# A minibinder against a CHAP domain

The starting design is a helical minibinder of 65 residues with no settled place on its target, a CHAP domain-containing protein from Bacillales. All structures and binding outcomes here come from computer prediction, and none has been measured.

Target: MACSISTLGEVIAAEIGTTESPAGSNKTKYGAWYGLDGNPWCDMFQAWCANQVGALDICGKYAYTPSHANFFQNKGAWYTNPQKGDYAFFHNDTRICHIGWVEKVIDNDTVQTIEGNTGNDSDADGGQVQRRKRSISGTRSLYIAGFGRPAYVSG

Starting binder: DEQRLVEAMRNSQNFKNLVKVLKPEGASEDAIKWAVDNYAKSQGVSDPVVKGKLLKIFKRLFKEQ

Modelled complex:
């Protein structure tokens, strides 16, 4: 099913402030919906949002972020330069480990994202849905490896 | 003991759901390690020795699926 960037973005932004219940548990409505409640939920959050607007076919439904990155790579929809509406894929020392949705490109090295499973105390295992400012070049232990670009319709 | 850990994992809904996630993905070594970390977290396990045991058990039970 096709959707516009703004349609998906409104759903994602409406979730800002959602937290784990109980705190520290990784239990959220996103994990409950996905069937992996209690597990890290950054990608399940993105899948939940895409499901609300019928966009799983263009966005993907994944809990494991390396597989989600492969989804876009296999479609020829993997990019190094961000655009609004992209998924930003974060890489640690060893693998892709976290995901955010690009709300705004701020400059050549900075995007503003909306992310699940994040917070001021943790970049990739926090307890909230939050808007973040993220450096693309980052650090060796956390940088954006690339952007997956859903096939949105013009809106 | 290890037998208790095996039965706990086999009967865990968290384990069963992780298997469902992994089967379509082709279950790379990194995906299995990711799943074991998720399972260990769901069980409140942080001890590296116990996590090492859980990895062995997970691999065995996953092959049985």
């Amino acid at each position: 099913m096709a959707c516009s960037i703004s349609t998906l973005g409104e759903v994602i932004a409406a979730e800002i402030g959602t937290t784990e219940s109980p705190a520290g548990s990784n239990k959220t409505k996103y994990g409950a919906w996905y069937g992996l409640d209690g597990n890290p939920w950054c990608d399940m959050f993105q899948a939940w949002c895409a499901n609300q607007v019928g966009a799983l076919d263009i966005c993907g439904k994944y809990a494991y972020t390396p597989s989600h990155a492969n989804f876009f790579q296999n479609k020829g929809a993997w990019y190094t330069n961000p655009q609004k509406g992209d998924y930003a894929f974060f890489h640690n020392d060893t693998r892709i480990c976290h995901i955010g949705w690009v709300e705004k490109v701020i400059d050549n090295d900075t995007v503003q994202t909306i992310e699940g499973n994040t917070g001021n105390d943790s970049d990739a295992d926090g307890g909230q849905v939050q808007r973040r400012k993220r450096s693309i070049s980052g650090t060796r232990s956390l940088y954006i490896a690339g952007f997956g670009r859903p096939a949105y319709v013009s809106g | 003991d290890e037998q208790r850990l095996v039965e706990a994992m086999r009967n865990s809904q968290n384990f069963k759901n992780l298997v469902k996630v992994l089967k379509p993905e082709g279950a790379s070594e990194d995906a299995i390690k990711w799943a074991v970390d998720n399972y260990a977290k769901s069980q409140g396990v942080s001890d590296p020795v116990v996590k090492g045991k859980l990895l062995k058990i997970f691999k065995r039970l996953f092959k049985e699926q």

Each round makes one or more substitutions in the running best, initially the starting design. Substitutions always refer to the binder, and target residues are identified as such.

## Helix 3 and the end of helix 2

Round 1 makes D30L, trading an acid for a hydrophobic side chain early in helix 3. Without a reliable pose, no starting residue has a known partner. If D30L is tested, it is predicted to come out about level with the running best. The binder still has no settled position, and D30 stays.

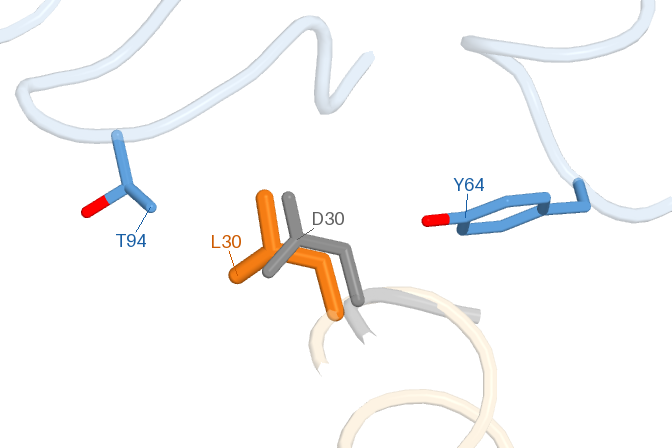
D30L near target Y64 and T94, with the old side chain gray, the new one orange and target residues blue. Only one of the repeated predictions is pictured each time, with dashes for its possible hydrogen bonds; the description keeps to bonds found in a majority of the models.

Round 2 moves further along helix 3. Consider K41Y, which swaps a flexible positive charge for an aromatic ring and is expected to leave binding roughly alone. The ring gives the binder no dependable anchor, and K41 stays.

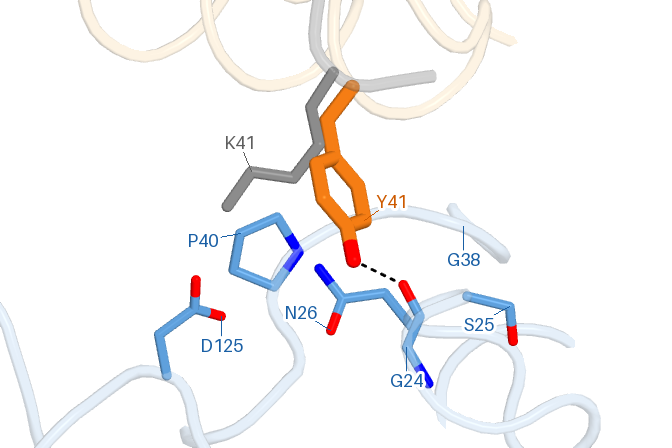
K41Y with target G24, S25, N26, G38, P40 and D125.

Round 3 combines N14S in helix 2 with D30G/W34Y in helix 3. Should N14S/D30G/W34Y be adopted, the target is predicted to be held more weakly. All three side chains shrink, and glycine tends to loosen helices, but no reliable pose emerges to locate the cause. The set is dropped.

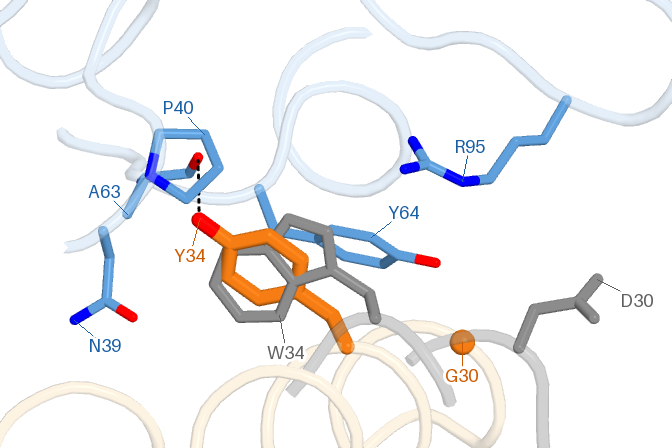
W34Y and D30G with target N39, P40, A63, Y64 and R95.

Round 4 makes E25H/A31L/N38Y, removing an acid from the end of helix 2 and adding bulk to helix 3. Benchmarked against the running best, this variant ranks lower for predicted binding. Its placement remains uncertain and the three effects cannot be separated. None is kept.

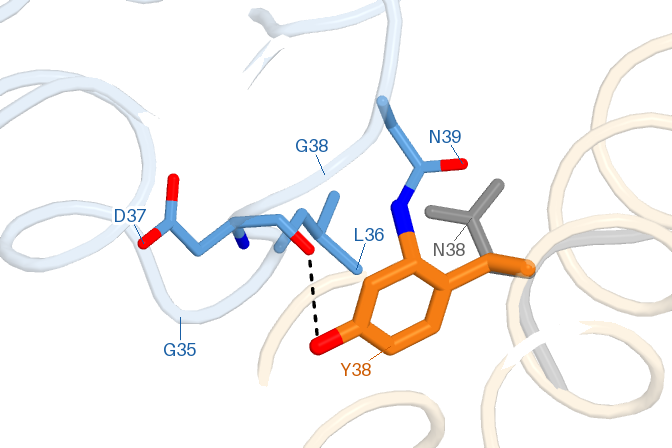
N38Y with target G35, L36, D37, G38 and N39, the old binder laid onto the new pose.

Round 5 makes E25A alone, cutting the glutamate back to a methyl group. Predicted binding after E25A is worse than that of the running best. Alanine suits helices, so the loss may lie in the long polar side chain, although no contacts are available to confirm this. E25 stays.

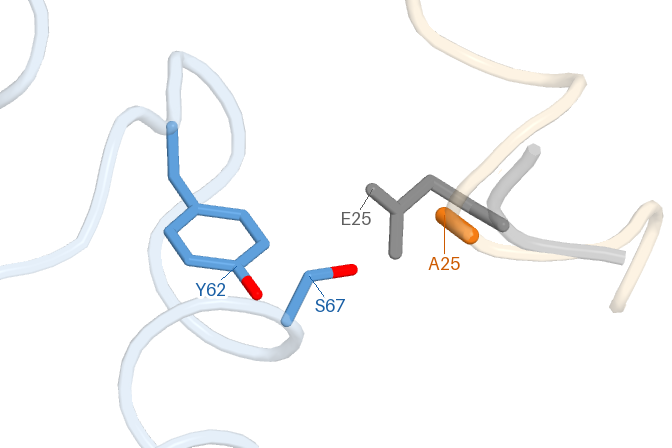
E25A with target Y62 and S67.

Round 6 isolates W34Y, a smaller aromatic in helix 3. The thing to know about W34Y is that it weakens the modelled interaction with the target. The pose is still unresolved, but the result suggests that aromatic character alone is not enough here. W34 stays.

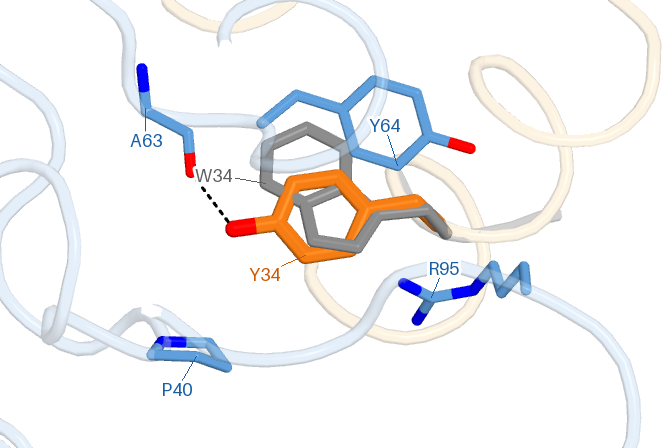
W34Y with target P40, A63, Y64 and R95.

Round 7 puts a long, charged side chain at the same position. If W34R is tested, it is predicted to fall behind the running best. Again no pose is trustworthy. Tyrosine and arginine both lack the broad double ring of tryptophan, which may be what matters, and W34 is retained.

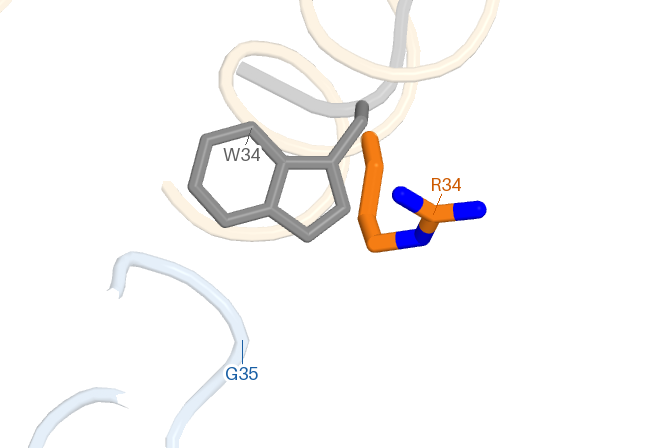
W34R with target G35, the old binder laid onto the new pose.

## The connecting loop and position 38

Round 8 changes S28, which lies in the loop before helix 3 and has no known partner. Consider S28D, which is predicted to improve binding. A defined pose now appears, with D28 just grazing target Y64. So light a contact hardly explains the gain. Aspartate near the start of a helix can cap it and complement its dipole, so it may be steadying the binder's own shape. S28D enters the running best.

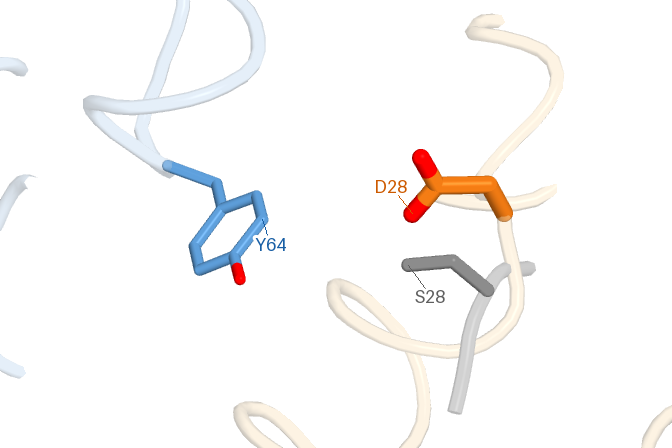
S28D beside target Y64.

Round 9 makes N38L in helix 3, where the asparagine hydrogen-bonds to target N39 and rests against target N39 and P40. Should N38L be adopted, the target is expected to be held more tightly. Leucine lies against the same residues without the hydrogen bond, while binder W34 loses its contact with target P40. Leucine probably gains by favoring the helix and covering this surface without burying a polar group. N38L is carried forward.

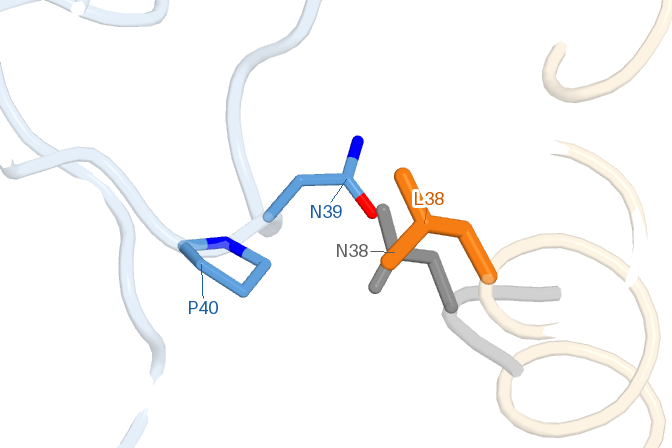
N38L with target N39 and P40.

Round 10 returns to the loop with D28P. In the running best, D28 only brushes target N70. Benchmarked against that design, the D28P variant ranks lower for computed binding. Proline finds no lasting partner. Binder D30 gains a hydrogen bond to target Y64, but binder V21 loses target G35 and binder L38 loses target P40. These distant changes fit the idea that the loop helps position the helices, and that aspartate does so better than serine or rigid proline. D28 stays.

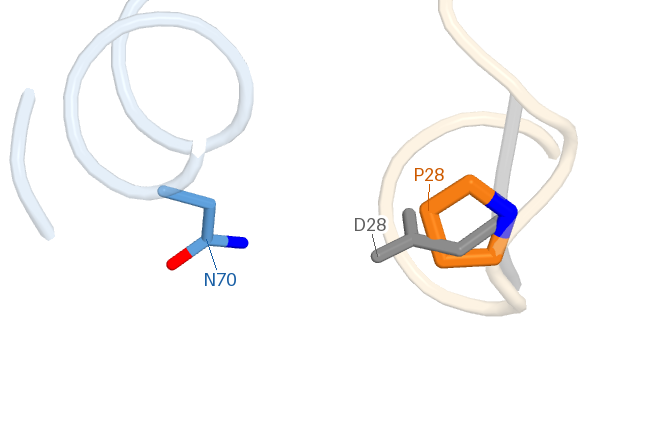
D28P near target N70.

## Helix 2 and target residues 34 to 36

Round 11 makes L18I/V21Y/L38G. Binder L18 rests on target L36, binder V21 on target Y34, G35 and L36, and binder L38 on target N39 and P40. Predicted binding after L18I/V21Y/L38G is about on par with that of the running best.

The pose shifts. Binder I18 keeps target L36, while binder Y21 lies against target Y34, L36, A63 and Y64 and hydrogen-bonds to the backbone of the last two. The new glycine only skims target G38, N39 and P40. In helix 3, D30 meets target R95, W34 regains target P40, and the A31 backbone bonds to target Y64. Binder E25, however, loses its hydrogen bond to target Y34. Gains and losses plausibly cancel, and the running best stands.

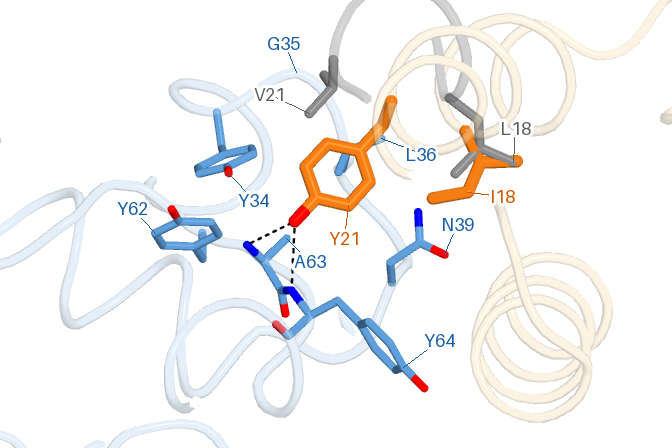
V21Y and L18I with target Y34, G35, L36, N39, Y62, A63 and Y64.

Round 12 makes N17D/V21T/E25D along helix 2. Binder N17 grazes target G35 and L36, V21 covers target Y34 through L36, and E25 hydrogen-bonds to target Y34. The thing to know about this set is that it greatly weakens the predicted interaction. The defined pose disappears. Each substitution looks conservative, yet together they add a charge, put a hydroxyl on a hydrophobic patch and shorten a hydrogen-bonding side chain. Any of these could be responsible, and all are dropped.

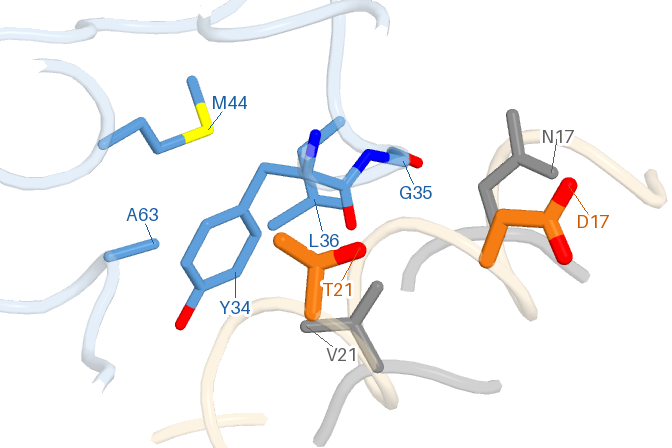
V21T and N17D with target Y34, G35, L36, M44 and A63, the variant laid onto the earlier design's pose.

Round 13 makes N14L in helix 2, where the asparagine makes only glancing contact with target N39. If N14L is tested, it is predicted to come out behind the running best. Leucine brushes target L36, and binder N17 gains a hydrogen bond to the backbone of target G35. Meanwhile binder V21 loses target G35, binder L38 loses target P40, and binder E25 loses its bond to target Y34. In this setting, the leucine seems to offer too little to pay for the rearrangement, and it is not kept.

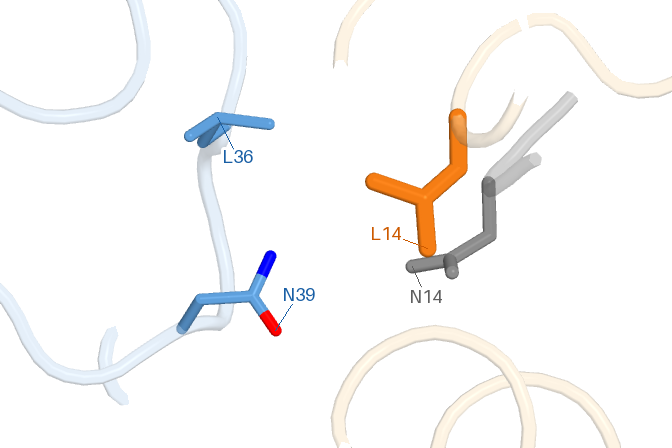
N14L with target L36 and N39.

Round 14 enlarges binder N17 and V21, which sit by target G35 and L36, and shrinks binder W34, which lies against target A63 and Y64. Consider the resulting N17Q/V21F/W34Y, which is predicted to worsen binding sharply. No reliable pose remains. W34Y is suspect because it is unfavorable alone in the starting design, but the helix 2 substitutions may contribute. The set is discarded.

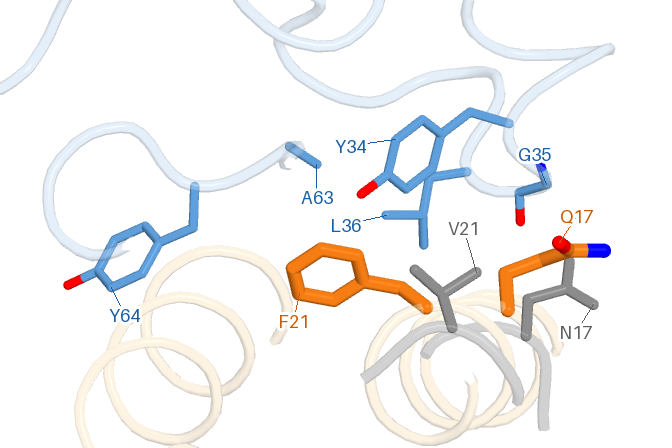
V21F and N17Q with target Y34, G35, L36, A63 and Y64.

Round 15 makes N14L/P24E/Q65N. Binder N14 grazes target N39, while P24 in helix 2 and Q65 at the C-terminus have no lasting target contact. Should N14L/P24E/Q65N be adopted, the target is predicted to be held far more tightly. L14 brushes target L36 and N39, and E24 and N65 still have no steady partners. As in round 13, binder N17 bonds to the backbone of target G35, V21 loses target G35, and L38 loses target P40.

This time, binder E25 keeps its hydrogen bond to target Y34, also lies against that residue, and gains a bond to the backbone of target A63. Since N14L alone is unfavorable, the gain appears to need one or both of its companions. Removing proline may let the end of helix 2 present E25 better, but no variant isolates P24E. All three substitutions enter the running best.

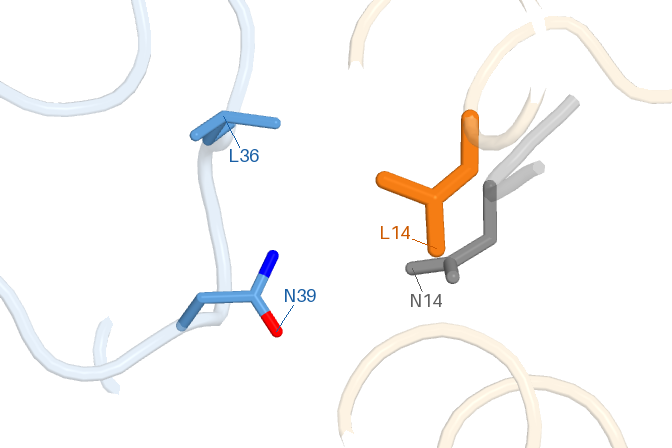
N14L, as part of N14L/P24E/Q65N, with target L36 and N39.

## Around target Y64 and N39

Round 16 makes E25Q. The glutamate hydrogen-bonds to target Y34 and the backbone of target A63, and rests against target Y34 and Y62. Benchmarked against the running best, the E25Q variant ranks about equally for predicted binding. Glutamine lets go of target Y34 but keeps target Y62 and bonds to the backbone of target A63 and Y64. Binder W34 also picks up target L36. Together with E25A, this suggests that reach and hydrogen bonding matter more here than charge. E25 stays.

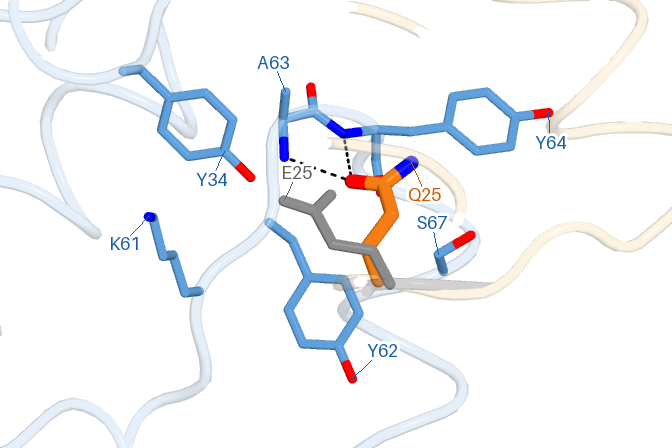
E25Q with target Y34, K61, Y62, A63, Y64 and S67.

Round 17 makes L38Y, where the leucine now rests only on target N39. Predicted binding after L38Y is far worse than that of the running best. Yet tyrosine lies against target G38, N39 and P40, and hydrogen-bonds to target N39 and the backbone of target D37, G38 and N39. These contacts do not explain the result. Fitting a large ring against this loop may cost more in strain or lost solvation than it returns. L38 stays.

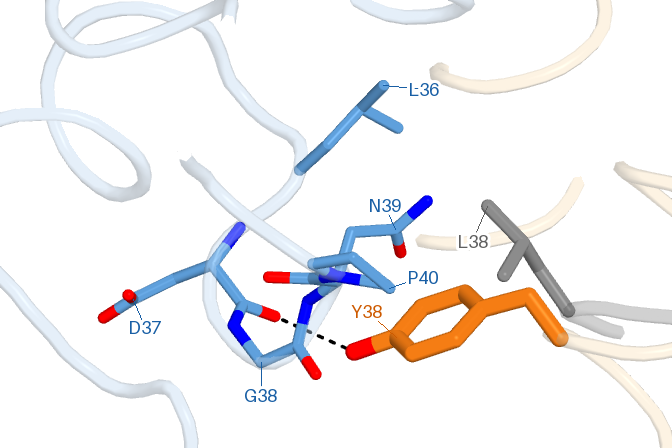
L38Y with target L36, D37, G38, N39 and P40.

Round 18 makes W34L, replacing the binder ring that lies against target A63 and Y64. The thing to know about W34L is that it severely weakens the modelled interaction. The binder loses its defined pose. Leucine is hydrophobic, tyrosine aromatic and arginine long, and none replaces tryptophan, so its broad, flat surface is probably what suits this patch. W34 stays.

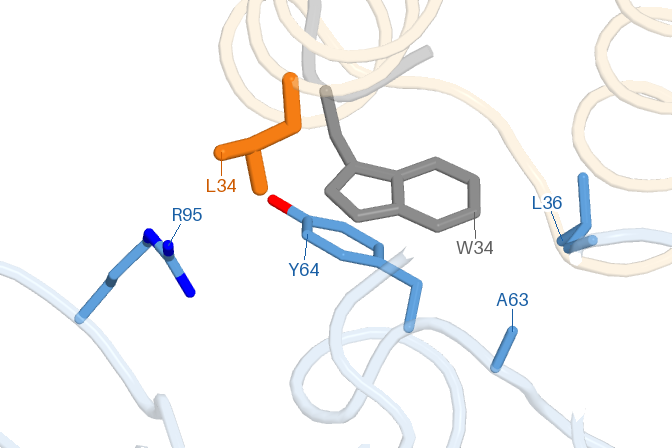
W34L with target L36, A63, Y64 and R95.

Round 19 makes N17G/E25K/L38F. Binder N17 bonds to the backbone of target G35, E25 engages target Y34, Y62 and A63, and L38 rests on target N39. If this set is tested, it is predicted to fall far behind the running best. No dependable pose survives. Glycine removes a polar side chain, lysine cannot accept hydrogen bonds as glutamate does, and phenylalanine brings a ring back to position 38. Their shares of the loss are unknown, and none is kept.

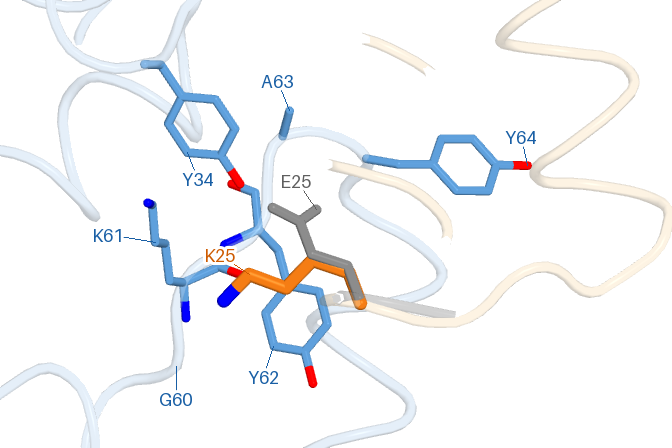
E25K with target Y34, G60, K61, Y62, A63 and Y64, the variant laid onto the earlier design's pose.

## What this target wants from a binder

The overall best is the round 15 design, which carries N14L/P24E/S28D/N38L/Q65N. It has a confidently modelled interface and is predicted to bind far better than the starting design.

Final binder: DEQRLVEAMRNSQLFKNLVKVLKEEGADEDAIKWAVDLYAKSQGVSDPVVKGKLLKIFKRLFKEN

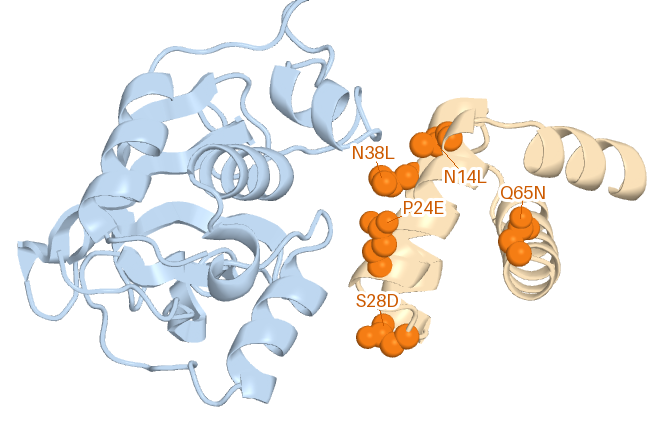
The whole final complex, with the target pale blue, the binder pale orange and the side chains that differ from the start as orange spheres.

The predictions favor two helices laid across target Y34 to P40 and Y62 to Y64. On binder helix 2, L18 and V21 cover target L36, with V21 also meeting target Y34, and N17 bonds to the backbone of target G35. These roles rest on the modelled contacts, since none of the three is substituted alone. Position 25 favors a long polar side chain, glutamate or glutamine, that reaches target Y62 and the backbone of target A63.

On binder helix 3, the predictions favor tryptophan at 34 against target A63 and Y64, and leucine at 38 against target N39. Binder A31 and the backbone of D30 also engage target Y64. At the margins, aspartate is favored at 28, and leucine at 14 only in company with P24E/Q65N.

The predictions argue against replacing binder W34, cutting position 25 back to alanine, placing proline at 28 or putting tyrosine at 38. They also caution against choosing a side chain just because it touches more of the target, since the gains here come with residues that make modest contact or none.